# Shaping a nanobody against YbeY

The target is endoribonuclease YbeY from Candidatus Moranbacteria.

Target sequence: MNLILEINNLNSCNFGQKKLKLTIEETIKKAGMANFLKKDVLVSIGVVSEMEIQKINKKYRDKDSSTDILSFGDFNSTKELVDAGNENLFLGELLVCCEDIKRYCQEKNIIFEKEFFEVISHGTLHLLGFKHGKEMFELQKSVVEQVCAGRILEK

Starting nanobody, numbered sequentially along the chain: QWQLVESGGGLVQAGGSLRLSCTASGFKYPPLQVAWYRQTAGNEREWVAFILITGSLRYAKSVKGRFTISRDNAKNTVYLQMNSLKPEDTAVYYCATLEDTDYNNFKLHWGQGTPVTVSS

In silico complex, binder last:
């Protein structure tokens, strides 16, 4: 597997690009998908405003509210992904709203970096065909613990 | 019930041009992310071009500079303009658009396809 990230509007949110790539790679690995993805895997990440993500959320879900992330992908299950894994893949597009995540972190007294990467891991699991449930939430928490533990140990 | 209908395929000489159309019907809103895929004989379906939700355009390396994806939201139609066609562009071409699946997750759904044959 060779993960290729395309990031749009990077300047509207402050995060480490190396940790972003590592978060997505570790999510794919812990989901058990890395051995089935033989070639390039492209993920597009759009950093959007609250207004932009609210418009999209209203348009597609009839929810006139912002959200932390939306995911747009090809795969409804991990089986579909395994069946396609021998080709160069466009895994999908994530739209992330840093403003929404920052507000949540301020309200809950949570570190932005930890929450941001958990949101990214969550969106990545959706692109892999996961549904909401215990397995999905355990995976994304495990990824964040691993990625963020390196930061804590470093100082 | 919504549908995707591809049209505009056919036989064309190498170096020629074709314009494919994909008309969407039954959608509440015009689709935001739209894609063209193609499938050559004996191979898996491969992506060709995307209009991303951000409005950004993406092209596979094999078609970049020759193919152009565009849309007319008033007609709920997406186009693939294919120029400088080569025999290796021979395939069945599919359009795809978003389908709401669950909880901020959207999945591409394909039409039935339109065949394109490029002769030398």
């Amino acid at each position: 597997m060779n993960l290729i990230l395309e990031i749009n509007n990077l300047n509207s949110c402050n995060f480490g690009q190396k940790k972003l790539k590592l978060t997505i790679e570790e999510t794919i690995k812990k989901a058990g998908m890395a051995n089935f993805l033989k070639k390039d895997v492209l993920v597009s990440i759009g950093v959007v405003s609250e207004m932009e993500i609210q418009k999209i959320n209203k348009k597609y879900r009839d929810k006139d509210s912002s959200t932390d992330i939306l995911s747009f992908g090809d795969f409804n299950s991990t089986k579909e992904l395994v069946d396609a894994g021998n080709e160069n893949l466009f895994l999908g597009e994530l739209l992330v709203c840093c403003e929404d995540i920052k507000r949540y972190c301020q309200e809950k007294n949570i570190i932005f970096e930890k929450e941001f990467f958990e949101v990214i891991s969550h969106g990545t699991l959706h692109l892999l065909g996961f549904k909401h449930g215990k397995e999905m939430f355990e995976l994304q928490k495990s990824v964040v613990e691993q990625v963020c533990a390196g930061r804590i140990l470093e100082k | 019930q919504w549908q995707l209908v591809e049209s505009g395929g056919g036989l064309v000489q190498a170096g020629g041009s074709l314009r494919l159309s994909c008309t969407a019907s039954g959608f509440k809103y015009p689709p935001l992310q739209v894609a063209w895929y193609r499938q050559t004989a004996g191979n898996e379906r491969e992506w060709v071009a995307f209009i991303l939700i951000t409005g950004s355009l993406r092209y596979a390396k094999s078609v970049k500079g020759r193919f152009t994806i565009s849309r007319d939201n008033a007609k709920n139609t997406v186009y693939l303009q294919m120029n400088s066609l080569k025999p290796e562009d021979t395939a069945v071409y599919y359009c795809a658009t978003l389908e709401d699946t669950d909880y901020n997750n959207f999945k591409l759904h394909w039409g039935q396809g339109t065949p394109v044959t490029v002769s030398s």

Every structure and binding effect described here is computed, not measured.

## The CDR3 loop

What happens on changing the binder's leucine 98 to alanine? The replacement is predicted to stabilize the complex, and this design becomes the incumbent, the best so far and the basis for further replacements. Both side chains touch the target's Phe72, but with alanine the binder's Gln33 and Ile53 gain contacts with target Tyr60. The smaller residue may let its neighbors settle closer.

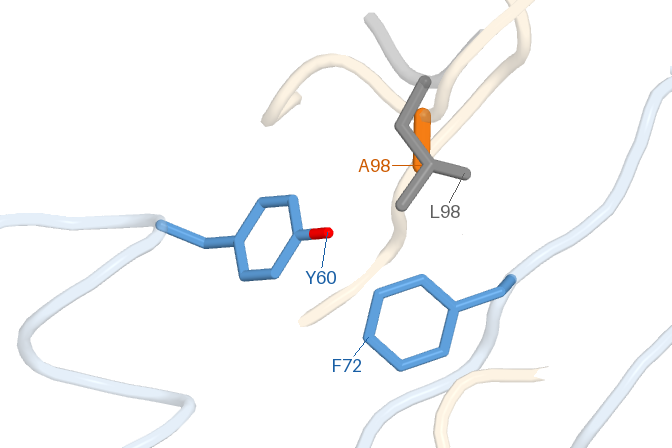
Leucine 98 to alanine, with the old side chain gray, the new one orange, and target Tyr60 and Phe72 blue. Dashes in these pictures mark polar contacts in a single prediction; a bond that most other predictions lack is treated as absent in the text.

How does the binder respond to changing phenylalanine 106 to serine? The modelled interaction gets far weaker, and the incumbent stays. Phe106 lies against target Tyr60, Arg61, Leu70 and Phe72, while its backbone pairs with those of Ser71 and Gly73. The serine variant cannot be placed reliably on the target, probably because a small polar group cannot fill the ring's space.

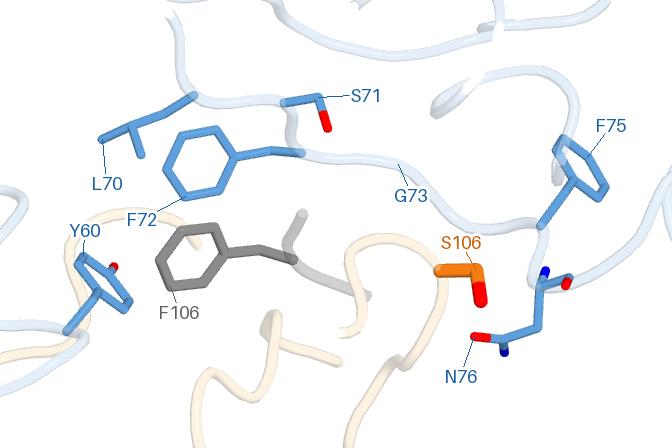
Phenylalanine 106 to serine, laid onto the earlier design's pose among target Tyr60, Leu70 and Phe72.

What about changing tyrosine 103 to threonine in the same loop? Predicted binding is about the same, so the incumbent is kept. Threonine touches target His132 as tyrosine does, and binder Thr54 gains a contact with target Leu10. The aromatic ring seems to add little here.

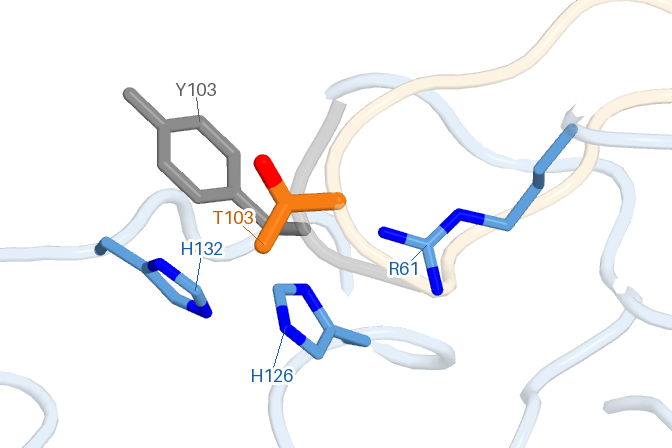
Tyrosine 103 to threonine, near target Arg61, His126 and His132.

Does it matter if the next round changes the binder's lysine 107 to arginine? This is expected to hurt, and lysine stays. Lys107 hydrogen-bonds to the backbones of target Phe75 and His126. Arginine keeps the first bond and adds one to target Asn76, but loses the second and sits close to the target's positive Lys131. The lost bond, perhaps with some repulsion, may explain the cost.

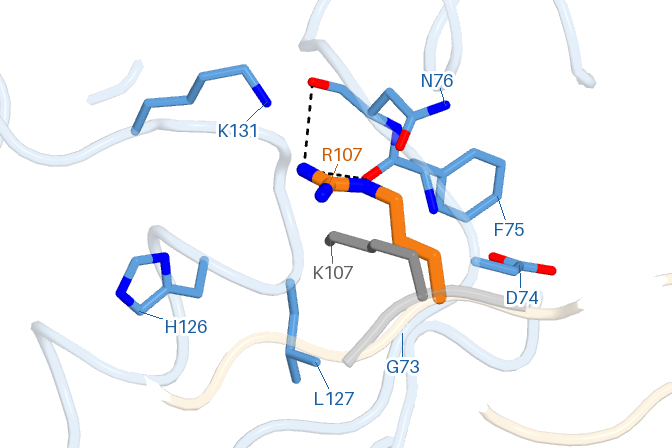
Lysine 107 to arginine, with target Phe75, Asn76, His126 and Lys131.

What follows from changing the binder's asparagine 104 to isoleucine? The replacement is computed to be highly unfavorable and is dropped. The Asn104 side chain hydrogen-bonds to target Arg61, Thr67 and the backbone of Ile69. Isoleucine has no amide to make these bonds, a likely reason that no dependable binding arrangement emerges.

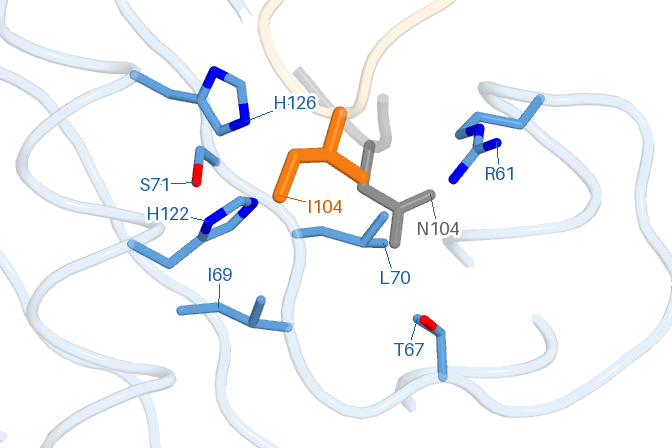
Asparagine 104 to isoleucine, among target Arg61, Thr67, Ile69 and Ser71.

How does changing the binder's tyrosine 103 to aspartate fare? The modelled interaction gets much stronger, giving a new incumbent. Asp103 keeps the contact with target His132, and its backbone gains a hydrogen bond to target His126. Contacts in CDR1 also rearrange around target Tyr60, and binder Lys28 loses its salt bridge to target Asp62. A short acidic side chain may suit the neighboring histidines, though the contacts only partly explain so large a gain.

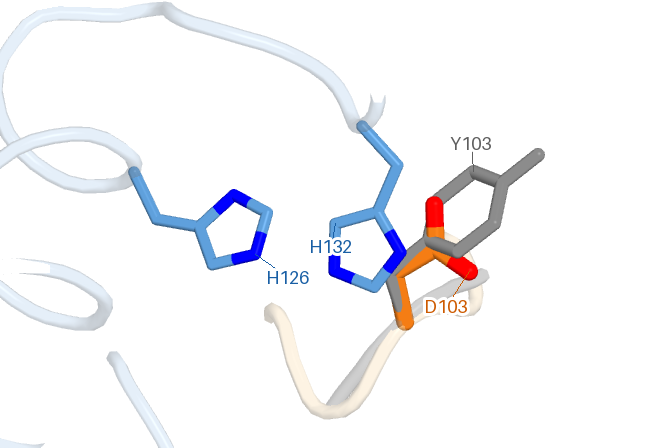
Tyrosine 103 to aspartate, beside target His126 and His132.

And next door in the loop, what of aspartate 102 to glycine? This is expected to help, and it is carried forward. Asp102 only grazes target Arg61, and glycine makes no lasting contact with the target. The contacts do not explain the gain, though glycine's flexibility might ease the loop's fit.

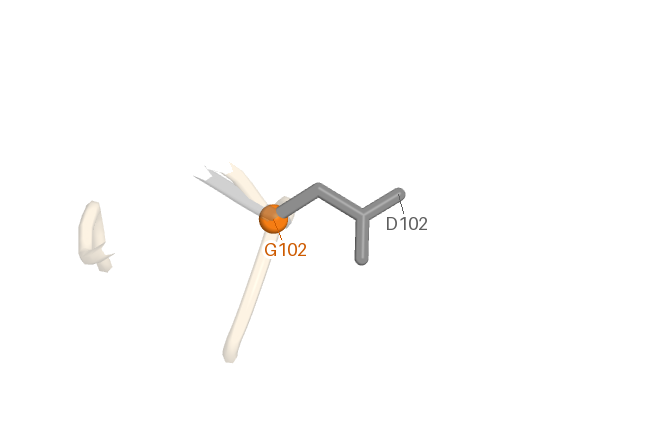
Aspartate 102 to glycine, with no target residue near enough to be drawn.

What does changing the binder's phenylalanine 106 to valine do? It is predicted to destabilize the complex severely, so phenylalanine remains. As with serine, the variant's position on the target is uncertain. Hydrophobic character alone appears insufficient, and spanning target Tyr60, Arg61, Leu70 and Phe72 probably takes a large ring.

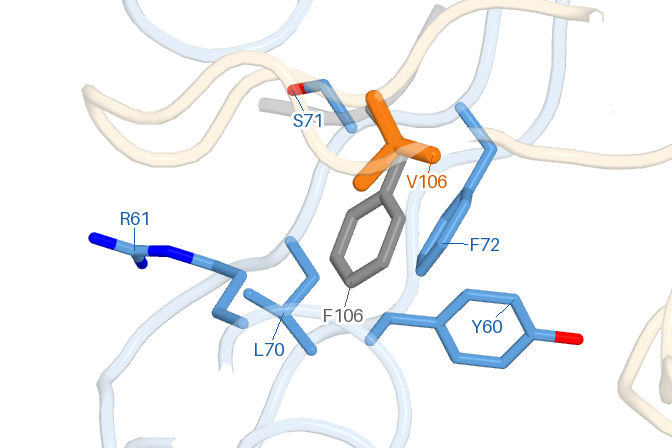
Phenylalanine 106 to valine, among target Tyr60, Arg61, Leu70 and Phe72.

## CDR1 and the middle of CDR3

In CDR1, what comes of changing leucine 32 to tyrosine? Modelled binding becomes much weaker, and the incumbent stands. Leu32 nestles against target Ile56, Tyr60 and Phe72. Tyrosine keeps the first two, reaches Lys59 and bonds through its backbone to Tyr60, but no longer touches Phe72. Binder Tyr29 also loses its contact with target Tyr60. The bulkier side chain may disturb a close fit, despite some gains elsewhere.

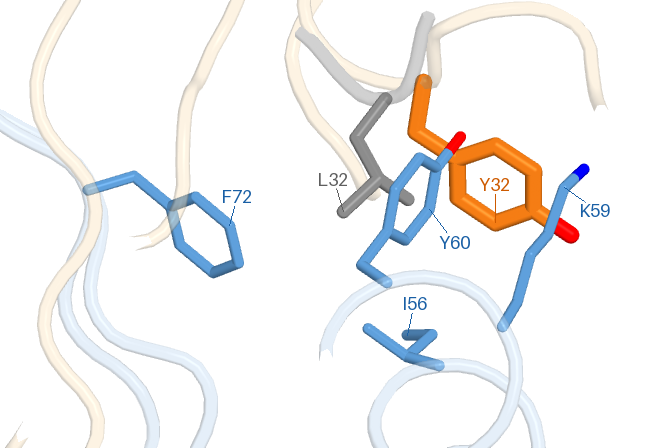
Leucine 32 to tyrosine, with target Ile56, Lys59, Tyr60 and Phe72.

Back in CDR3, how does asparagine 104 to leucine turn out? It is expected to hurt greatly and is set aside. Leucine preserves the backbone bonds to target Ser71 and rests against Arg61 and Leu70, but the side-chain hydrogen bonds to Arg61, Thr67 and Ile69 disappear. Together with the isoleucine round, this suggests that the site needs the amide's polar chemistry.

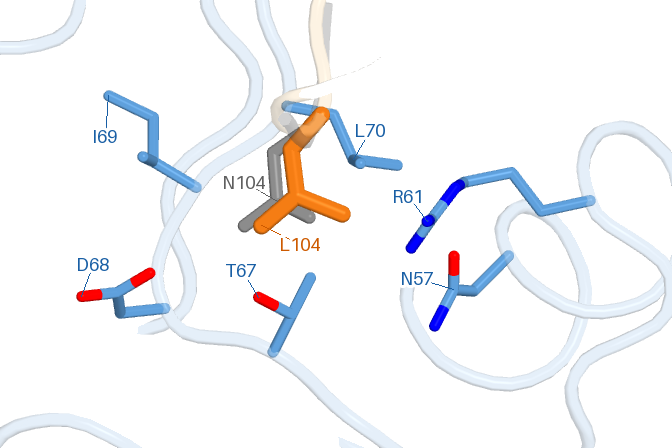
Asparagine 104 to leucine, near target Arg61, Thr67, Ile69 and Leu70.

What if the replacement is the binder's aspartate 103 to valine? The computed effect is strongly unfavorable, so aspartate stays. Valine still touches target His132 but lacks the backbone hydrogen bond to target His126. Of the four residues tried here, only aspartate shows that bond, which suggests that it helps position the loop.

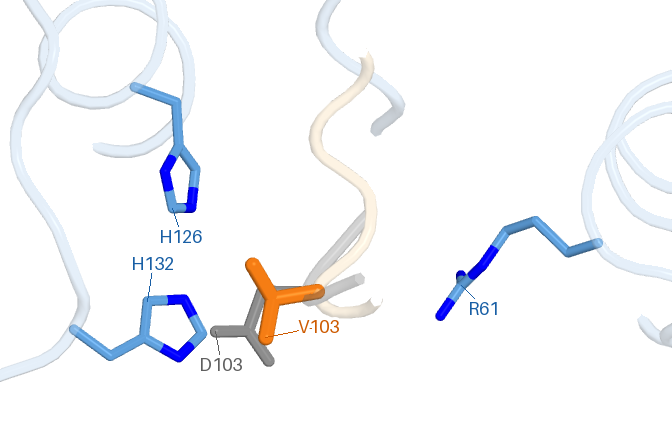
Aspartate 103 to valine, near target Arg61, His126 and His132.

## CDR2 and the target's strands

What is the effect of changing arginine 58 to lysine in CDR2? It is computed to be favorable, and the variant becomes the incumbent. Lysine keeps the salt bridge to target Glu6 while giving up arginine's close packing with Glu6 and Leu42. Binder Ser56 gains a hydrogen bond to the same glutamate, so the slimmer side chain may leave room for a second partner.

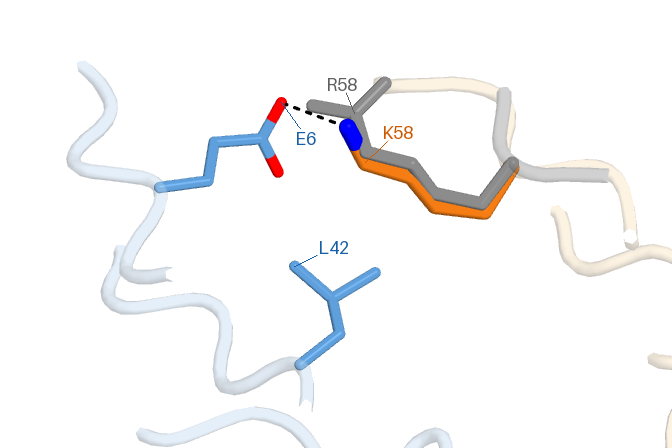
Arginine 58 to lysine, beside target Glu6 and Leu42.

How does the same loop take isoleucine 53 to asparagine? A large destabilization is predicted, and isoleucine is retained. Ile53 sits against target Phe72, Glu93 and Leu95, with a hydrogen bond from its backbone to Glu93. The variant yields no trustworthy placement, plausibly because a polar amide is a poor match for this largely hydrophobic patch.

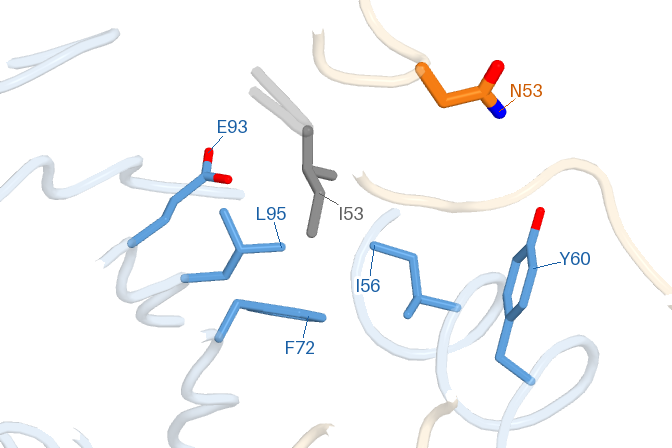
Isoleucine 53 to asparagine, laid onto the earlier design's pose near target Phe72, Glu93 and Leu95.

## CDR3 beside the target's His126

What does a charge reversal in the binder, lysine 107 to glutamate, bring? The modelled interaction weakens sharply, leaving the incumbent in place. Glutamate forms a salt bridge with target Lys131 but loses lysine's hydrogen bonds to the backbones of target Phe75 and His126. Arginine loses one of these and costs less, so donating to the backbone appears to matter more than complementing the nearby charge.

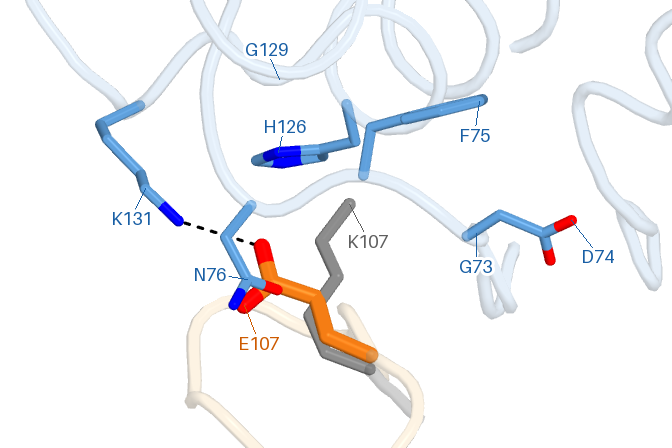
Lysine 107 to glutamate, with target Phe75, Asn76, His126 and Lys131.

Where does changing the binder's asparagine 105 to threonine lead? Predicted stability is essentially unchanged, and the incumbent is kept. Asn105 hydrogen-bonds to target Ser71 and His126, whereas threonine only brushes them, and binder Asn104 also loses a backbone bond to Ser71. The contacts do not explain why these losses cost so little.

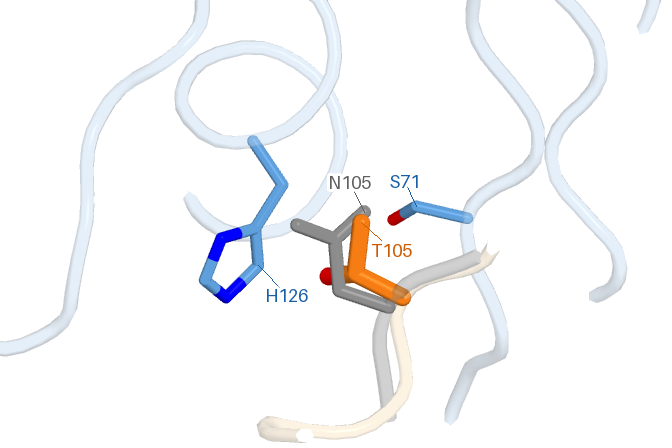
Asparagine 105 to threonine, beside target Ser71 and His126.

## The interface as a whole

The best design overall carries leucine 98 to alanine, tyrosine 103 to aspartate, aspartate 102 to glycine and arginine 58 to lysine. It is predicted to bind far better than the start, and its interface is modelled with confidence.

Final sequence: QWQLVESGGGLVQAGGSLRLSCTASGFKYPPLQVAWYRQTAGNEREWVAFILITGSLKYAKSVKGRFTISRDNAKNTVYLQMNSLKPEDTAVYYCATAEDTGDNNFKLHWGQGTPVTVSS

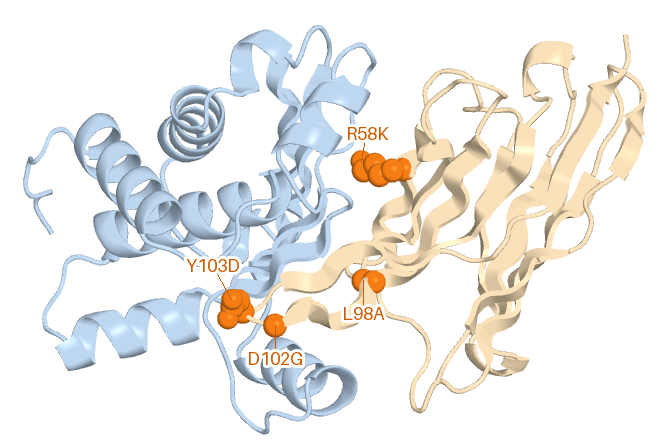
The whole final complex, with the target pale blue, the binder pale orange and the side chains that differ from the start as orange spheres.

The predictions favor a binder whose CDR3 pairs its backbone with target Ser71 and Gly73. Along that loop they call for aspartate at 103, a hydrogen-bonding amide at 104, a large aromatic ring at 106, and lysine at 107 to reach the target's backbone. In the other loops they favor aliphatic Leu32 and Ile53 against the hydrophobic surface around target Phe72, and lysine at 58 opposite target Glu6. Small residues do well at binder positions 98 and 102, while 105 accepts either asparagine or threonine.

They argue against hydrophobic replacements at binder position 104, valine at 103, smaller side chains at 106, a polar amide at 53, tyrosine at 32, and arginine or glutamate at 107.